How one nanobody's predicted grip on a bacterial acylphosphatase changes, one variant at a time

The target is an acylphosphatase from the Patescibacteria group; the sequence shown may be one domain of it.

Target sequence: MVQQRLEATISGRVQMVMYRDFVQRYARKLGIAGWVQNNDDGTVTVVAVGDPETLKKFEFQLQKGSVGSRVDDVEASYSETKQAEKFYGFEIRF

Starting nanobody, numbered sequentially along the chain: EVQLVESGGGLVQPGGSLRLSCAASGYTVSTANNGWYRQAPGKGREFVAAILWDGDTDYADSVKGRFTISRDNSKNTVYLQMNSLRAEDTAVYYCAAWVKRGVIRSYWGQGTQVTVSS

Structure prediction before any mutation:
Amino acid sequence: MVQQRLEATISGRVQMVMYRDFVQRYARKLGIAGWVQNNDDGTVTVVAVGDPETLKKFEFQLQKGSVGSRVDDVEASYSETKQAEKFYGFEIRF
Amino acid sequence: EVQLVESGGGLVQPGGSLRLSCAASGYTVSTANNGWYRQAPGKGREFVAAILWDGDTDYADSVKGRFTISRDNSKNTVYLQMNSLRAEDTAVYYCAAWVKRGVIRSYWGQGTQVTVSS
Repeated sequence: MVQQRLEATISGRVQMVMYRDFVQRYARKLGIAGWVQNNDDGTVTVVAVGDPETLKKFEFQLQKGSVGSRVDDVEASYSETKQAEKFYGFEIRF
Repeated sequence: EVQLVESGGGLVQPGGSLRLSCAASGYTVSTANNGWYRQAPGKGREFVAAILWDGDTDYADSVKGRFTISRDNSKNTVYLQMNSLRAEDTAVYYCAAWVKRGVIRSYWGQGTQVTVSS
């Protein structure tokens, strides 16, 4: 199984609208490991590791967004996984 | 410049059907994720359906089995076939696209009104 690393920054009305909860729920449903975090500038950062097809489906959920959110931009990059980087599921960070 | 123009809305009786069209320009629909949202008065905007660049589809639970999203790449147009319409489907329907321009950016149409009443 070949895994990839997705790093995304999401802009829009994406804080205080249960967006991180939405992201965590779908990541866990898809078996994706990583984390999601609100940033001080009002954006959200997501780091996710999984197989390419699953990450594609997950990225669409980032675009779709939670009820009440409005996703304006998704800045996403895919890269190879990092050997020192280990995740124990999908977590919300501060 | 990306533009999305919806058409096909109107007044229909419960149990009826409508087909919405979203004519896209400034990008190729087969290279992007395209979708439909709706907003009823006093409510938030609600996801309805999407068709992804690879042809995969996604539907809100409330419309599964009744609505079908599709696209015609030769016309650069996305469709929403709405069957078995109910009063709760009454809303303004918005076409949406997530188009890569360095980043993936959302674009929205102006909306078309769908009203389901007897």

All structures and binding outcomes described here come from computational prediction, and none has been measured in a laboratory.

Q: What does serine 106 to lysine, in CDR3, do to binding?

A: Nothing notable; predicted binding holds steady, and the starting design stays the running best. Ser106 hydrogen-bonds to the backbone of target Val71 and pairs backbone to backbone with target Asp72. Lys106 keeps only loose proximity to that area. Elsewhere, binder Asp58 gains a hydrogen bond to target Gln61, which may offset part of the loss, though the contacts do not fully explain the tie.

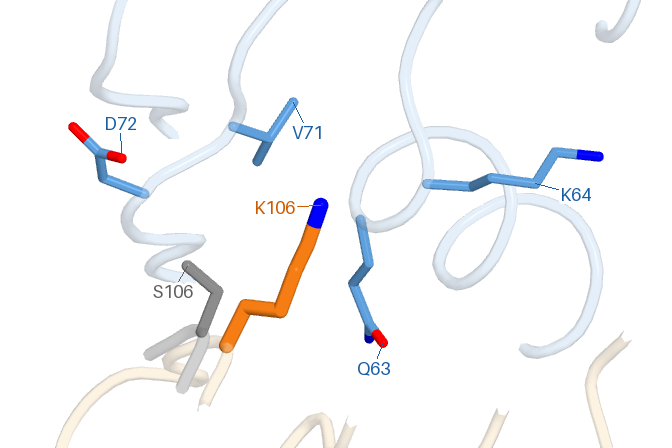
Serine 106 to lysine, with the old side chain gray, the new one orange and target residues Gln63, Lys64, Val71 and Asp72 blue. The close-ups each come from a single predicted structure, whose polar contacts are dashed; the description keeps to bonds found in a majority of the models.

Q: Is the pair isoleucine 104 to valine and serine 106 to aspartate, both in CDR3, expected to be affinity-enhancing or affinity-reducing?

A: Expected to be strongly reducing, so neither replacement is kept. In the running best, Ile104 packs against target Gln63 and Val74 and pairs with Val74 through the backbone, while Ser106 bonds to Val71 and Asp72. The variant's predicted complex is too uncertain to read contacts from. One plausible reason is that Asp106 brings a negative charge close to target Asp72, but the two replacements cannot be separated.

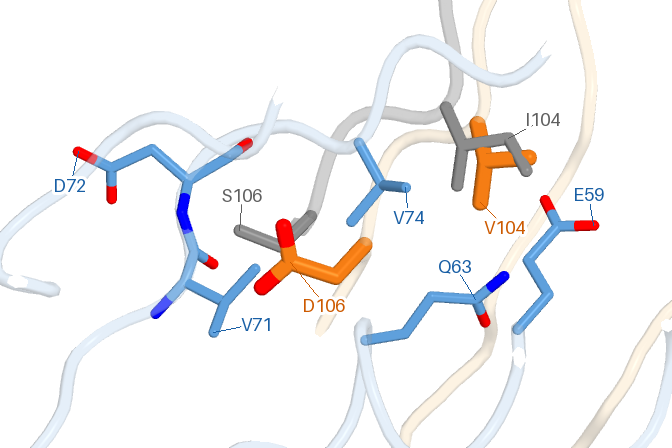
Isoleucine 104 to valine and serine 106 to aspartate, near target residues Glu59, Gln63, Val71, Asp72 and Val74.

Q: Relative to the running best, would aspartate 54 to threonine plus aspartate 58 to leucine, both in CDR2, be expected to raise or lower binding to the target?

A: Lower it, most likely, by a plain margin; the running best is unchanged. Asp54 sits near target Glu53, a like-charge neighbor, and Thr54 makes no lasting contact in its place. Asp58 forms a salt bridge with target Lys64, whereas Leu58 packs on target Phe60. Losing the charge pair with Lys64 probably costs more than the new nonpolar contact returns, although the pairing leaves this unproven.

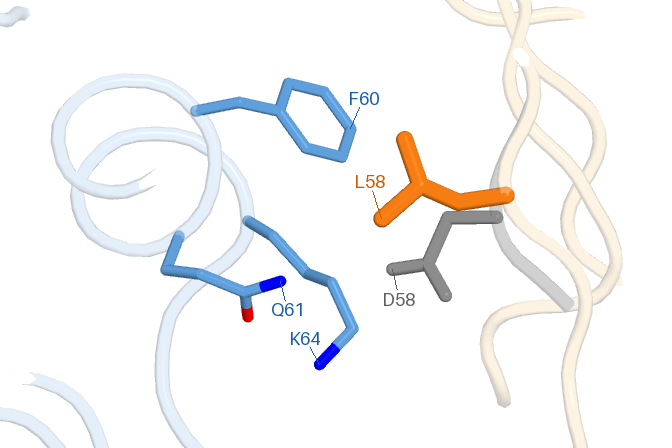
Aspartate 58 to leucine, near target residues Phe60, Gln61 and Lys64.

Q: If aspartate 56 to tyrosine, in CDR2, and isoleucine 104 to threonine, in CDR3, were adopted, would they be worth keeping for binding purposes?

A: Yes, predicted binding improves with them, and both carry forward into a new running best. Asp56 has a salt bridge with target Lys57; Tyr56 instead lies against that lysine. Thr104 keeps the backbone pairing with target Val74 and the contact with Gln63, but gives up the side-chain packing on Val74. The contacts do not show an obvious gain, nor which replacement deserves the credit.

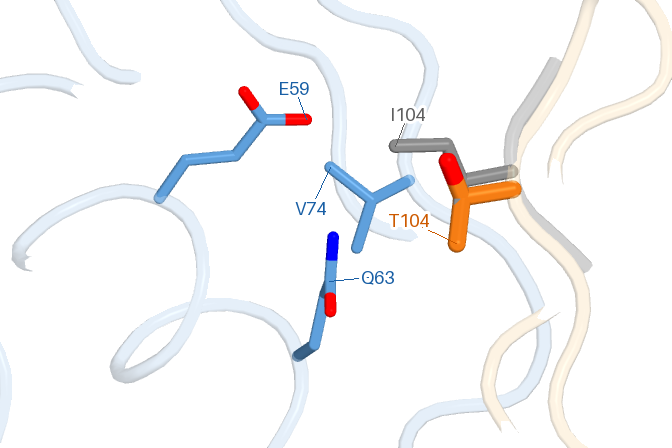
Isoleucine 104 to threonine, near target residues Glu59, Gln63 and Val74.

Q: Would the variant with alanine 50 to valine, in CDR2, and arginine 105 to asparagine, in CDR3, be preferred over the running best for engaging the target?

A: No, the reference is predicted to bind far better, and it stays in place. Ala50 packs on target Phe60, and Arg105 forms a salt bridge with target Asp73. The variant yields no trustworthy arrangement at either position. Asparagine is uncharged and cannot replace that salt bridge, which may contribute to the drop; the effect of the bulkier Val50 is not isolated.

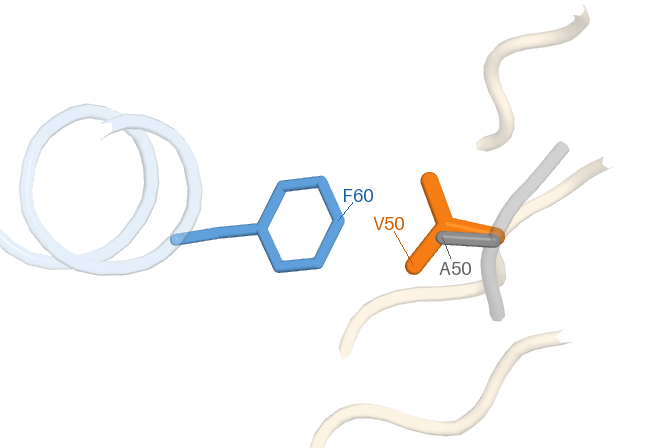
Alanine 50 to valine, near target residue Phe60.

Q: Could you kindly advise me whether aspartate 58 to glutamate, in CDR2, with valine 103 to isoleucine, in CDR3, weakens or strengthens the grip of this binder on the target?

A: The pair is predicted to strengthen it, and both replacements join the running best. Glu58 keeps the salt bridge with target Lys64 and adds a hydrogen bond to Gln61. Ile103 packs on target Asp73 and Glu75, just as Val103 does. The longer acid at 58 may help by reaching both partners, but the two replacements arrive together, so the credit stays shared.

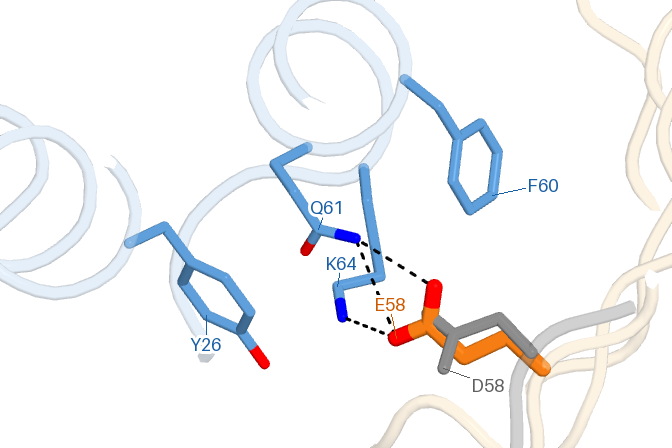
Aspartate 58 to glutamate, near target residues Tyr26, Phe60, Gln61 and Lys64.

Q: What does asparagine 33 to lysine, in CDR1, combined with threonine 104 to serine, in CDR3, do to binding?

A: It is predicted to weaken binding severely, so the running best stands. Asn33 packs on target Phe60 and hydrogen-bonds to Gln63; Thr104 touches Gln63 and pairs with the backbone of Val74. No dependable complex is predicted for the variant. The longer, charged Lys33 may fit poorly where compact Asn33 sits, though Ser104 could also matter.

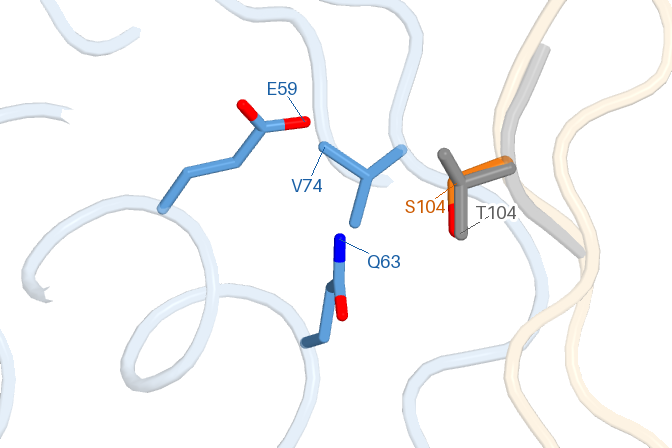
Threonine 104 to serine, with the variant laid onto the earlier design's pose, near target residues Glu59, Gln63 and Val74.

Q: Is leucine 52 to tryptophan, in CDR2, together with threonine 104 to phenylalanine, in CDR3, expected to be affinity-enhancing or affinity-reducing?

A: Expected to be sharply reducing, and neither replacement is retained. Leu52 packs on target Phe60, and Thr104 keeps its contacts with Gln63 and Val74. With both changed, the model does not settle on a reliable interface. Both newcomers are much larger and aromatic, so crowding is a reasonable suspicion, but nothing here shows which one does the harm.

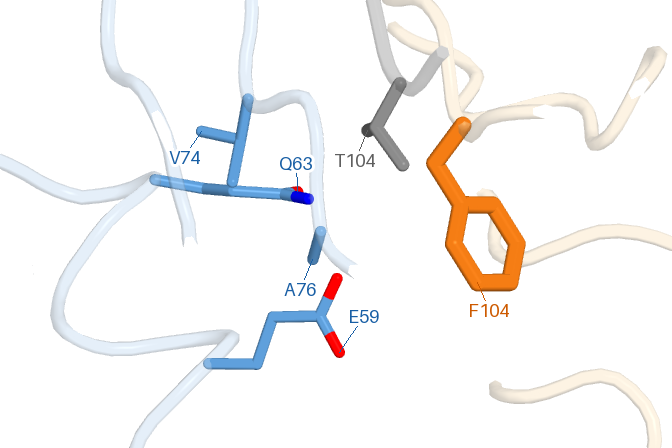
Threonine 104 to phenylalanine, near target residues Glu59, Gln63, Val74 and Ala76.

Q: Relative to the running best, would tryptophan 98 to glutamine, in CDR3, be expected to raise or lower binding to the target?

A: Raise it, most likely, and this single replacement is carried forward. Trp98 packs on target Phe60 and Gln63 and bonds to the backbone of Gln63. Gln98 bonds instead to the backbone of Glu59 and Phe60 and packs on Glu59 and Gln63. The whole binder shifts: Asn33 now bonds to the backbone of target Lys56, and Thr104 reaches Glu59 and Ala76. A smaller, polar side chain may allow this closer match to the polar helix surface.

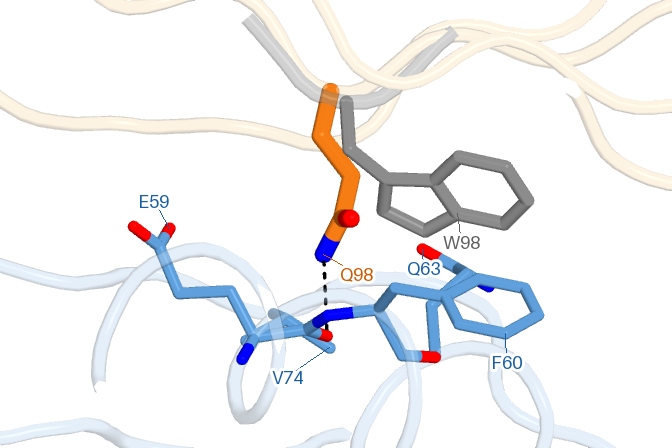
Tryptophan 98 to glutamine, with the old binder laid onto the new pose, near target residues Glu59, Phe60, Gln63 and Val74.

Q: If leucine 52 to valine, in CDR2, and threonine 104 to isoleucine, in CDR3, were adopted, would they be worth keeping for binding purposes?

A: No, predicted binding declines greatly with them, and the running best remains. Leu52 now packs on target Lys57 and Phe60, while Thr104 hydrogen-bonds to Glu59 and pairs through the backbone with Ala76. The variant has no interface clear enough to interpret. Isoleucine's side chain cannot hydrogen-bond to Glu59, a likely handicap, but shorter Val52 may contribute too.

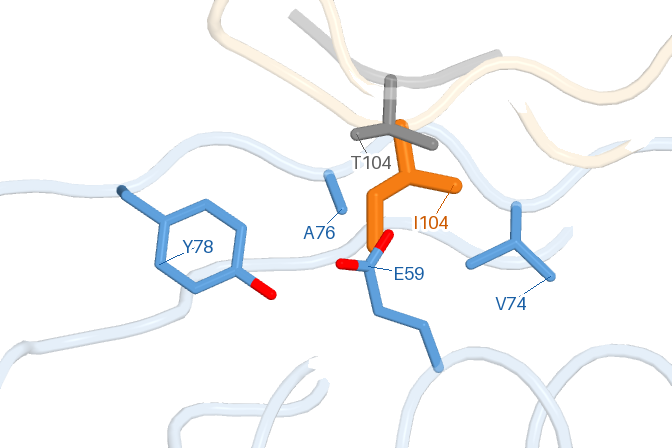
Threonine 104 to isoleucine, with the variant laid onto the earlier design's pose, near target residues Glu59, Val74, Ala76 and Tyr78.

Q: Would the variant with aspartate 54 to phenylalanine, in CDR2, and serine 106 to asparagine, in CDR3, be preferred over the running best for engaging the target?

A: No, the reference is predicted to bind far better, so it is kept. Asp54 now forms a salt bridge with target Lys57; Phe54 packs on Glu53 and Lys56 instead. Asn106 still bonds to Gln63 and to the backbone of Val71, but the binder shifts and loses the Asn33 and Thr31 bonds to Lys56. The missing charge pair at 54 may matter, though the pair does not isolate it.

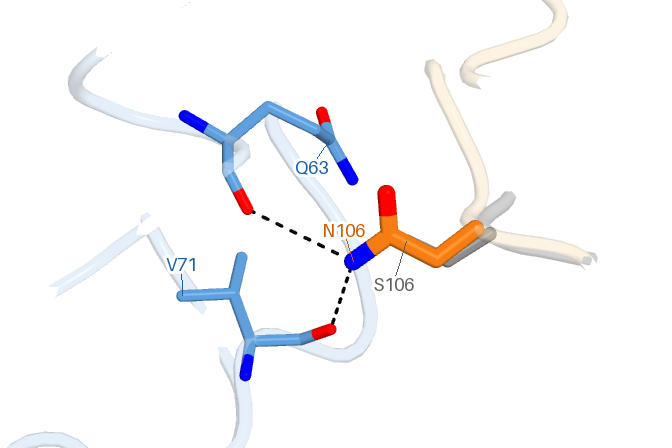
Serine 106 to asparagine, with the old binder laid onto the new pose, near target residues Gln63 and Val71.

Q: Could you kindly advise me whether alanine 50 to isoleucine, in CDR2, with arginine 105 to tyrosine, in CDR3, weakens or strengthens the grip of this binder on the target?

A: The prediction is that it weakens the grip greatly, and the running best is untouched. Ala50 packs on target Phe60; Arg105 packs on Asp73 and Glu75 and forms a salt bridge with Asp73. The variant's placement is too doubtful to compare contacts. Tyrosine lacks the positive charge that suits these two acids, a probable cost, while bulkier Ile50 remains a second suspect.

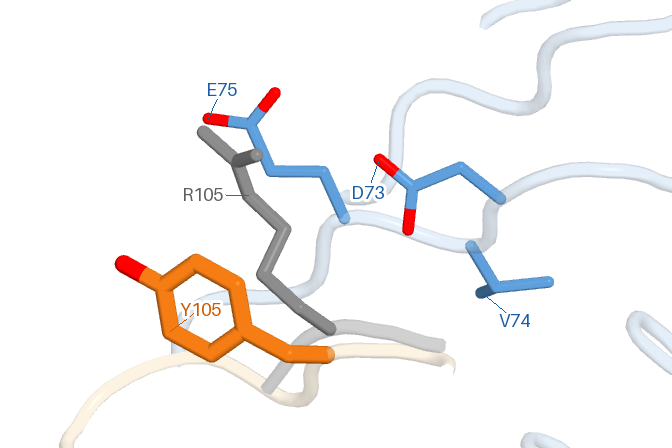
Arginine 105 to tyrosine, with the variant laid onto the earlier design's pose, near target residues Asp73, Val74 and Glu75.

Q: What does glutamine 98 to isoleucine, in CDR3, do to binding?

A: It is predicted to weaken binding by a large margin, and Gln98 stays. Gln98 bonds to the backbone of target Glu59 and Phe60, while Ile98 only packs on Gln63. The pose moves, and Thr104 loses its contacts with Glu59. Here the replacement stands alone, so the drop belongs to it; the likely reason is that isoleucine's nonpolar side chain cannot make those hydrogen bonds.

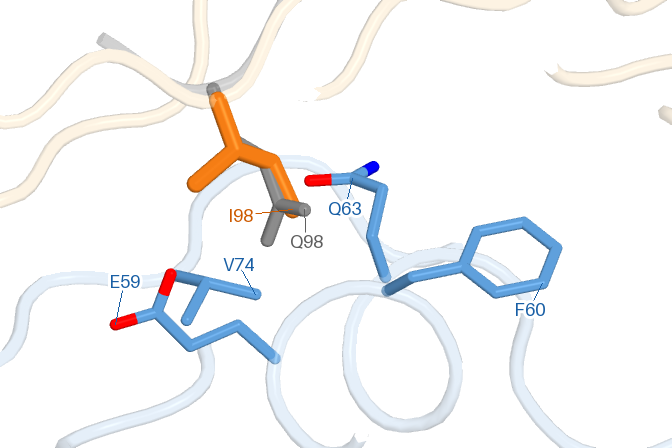
Glutamine 98 to isoleucine, near target residues Glu59, Phe60, Gln63 and Val74.

Q: Is leucine 52 to isoleucine, in CDR2, with arginine 105 to tyrosine, in CDR3, expected to be affinity-enhancing or affinity-reducing?

A: Expected to be heavily reducing; both original residues are kept. Leu52 packs on target Lys57 and Phe60, and Arg105 holds its salt bridge with Asp73. The predicted complex is again too unsure to show what replaces them. Loss of the positive charge at 105 is a likely contributor, but the subtle change of shape at 52 cannot be excluded.

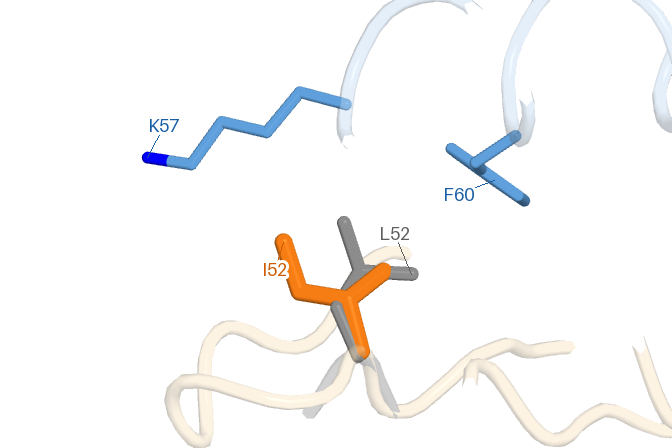
Leucine 52 to isoleucine, with the variant laid onto the earlier design's pose, near target residues Lys57 and Phe60.

Q: Relative to the running best, would asparagine 33 to leucine, in CDR1, plus isoleucine 103 to threonine, in CDR3, be expected to raise or lower binding to the target?

A: Lower it, most likely, and by a lot; the running best holds. Asn33 bonds to the backbone of target Lys56, and Ile103 packs on Glu75. No credible contacts can be assigned to the variant. Leucine's side chain cannot make the hydrogen bond that Asn33 makes, which may be part of the loss, with the share due to Thr103 unknown.

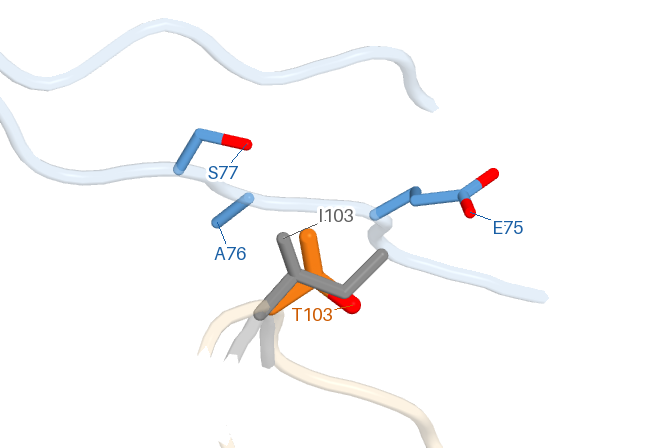
Isoleucine 103 to threonine, near target residues Glu75, Ala76 and Ser77.

Q: If aspartate 54 to leucine, in CDR2, and serine 106 to leucine, in CDR3, were adopted, would they be worth keeping for binding purposes?

A: No, predicted binding falls steeply with them, and neither is adopted. Asp54 forms a salt bridge with target Lys57. The side chain of Ser106 bonds to Gln63 and to the backbone of Val74, while its own backbone bonds to Asp73. The variant gives no firm interface. Two nonpolar side chains replace two polar ones, a plausible cause that cannot be divided between them.

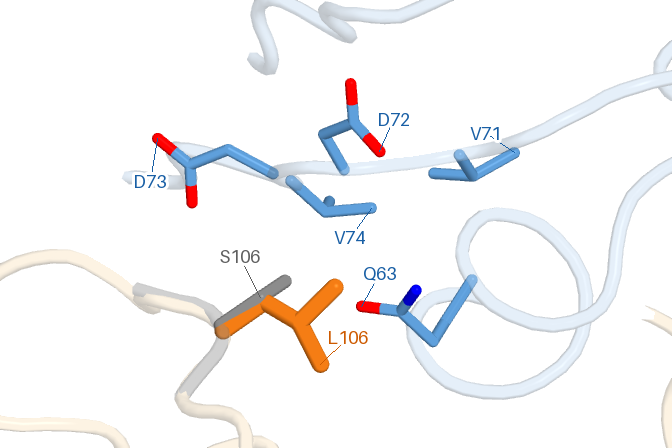
Serine 106 to leucine, with the variant laid onto the earlier design's pose, near target residues Gln63, Val71, Asp72, Asp73 and Val74.

Q: Would the variant with glutamine 98 to tryptophan and threonine 104 to valine, both in CDR3, be preferred over the running best for engaging the target?

A: No, the reference is predicted to bind far better, and it stands. Trp98 returns to packing on target Phe60 and Gln63, and Val104 pairs with Val74 rather than Ala76. The binder shifts, dropping the Asn33 and Thr31 bonds to Lys56. Losing the polar contacts of Gln98 and Thr104 with Glu59 may explain the decline, without dividing it between them.

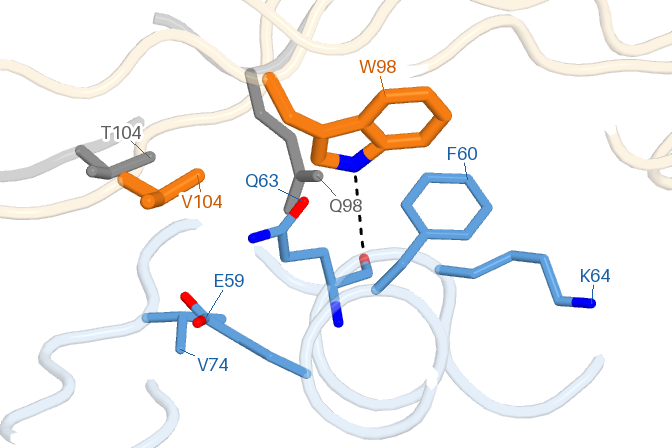
Glutamine 98 to tryptophan and threonine 104 to valine, with the old binder laid onto the new pose, near target residues Glu59, Phe60, Gln63, Lys64 and Val74.

The overall best is therefore the design carrying Tyr56, Glu58, Gln98, Ile103 and Thr104, predicted to bind far better than the starting nanobody.

Final nanobody: EVQLVESGGGLVQPGGSLRLSCAASGYTVSTANNGWYRQAPGKGREFVAAILWDGYTEYADSVKGRFTISRDNSKNTVYLQMNSLRAEDTAVYYCAAQVKRGITRSYWGQGTQVTVSS

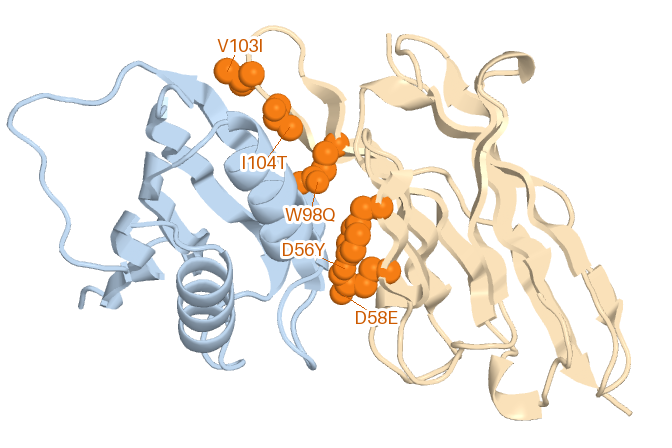
The whole final complex, with the target pale blue, the binder pale orange and the side chains that differ from the start shown as orange spheres.

What does this target want from a binder? The predictions favor a partner that meets both a lysine-rich helix, around Lys56 to Lys64, and an acidic strand, around Asp72 to Glu75. The clearest lesson is at binder position 98, where single replacements favor glutamine, which can hydrogen-bond to the helix backbone, over either tryptophan or isoleucine.

The other lessons carry more doubt, because most replacements came in pairs. Against the helix, the predictions favor an acid at 58, with glutamate reaching Lys64 and Gln61, and aspartate at 54 beside Lys57. They also favor small Ala50 and medium-sized Leu52 against Phe60, and compact, polar Asn33 near Lys56. Tyr56 arrived in an improving pair, but its benefit is unexplained.

Against the strand, they favor positively charged Arg105 beside Asp73, nonpolar Ile103 beside Glu75, and Thr104, which bonds to Glu59 while its backbone pairs with Ala76. Ser106 is best left small and polar, although lysine there was neutral in the starting design. The changes to avoid, as far as these pairs can tell, are removing the charges at 54, 58 and 105, enlarging 50, reshaping 52, and placing nonpolar side chains at 33, 98 or 104.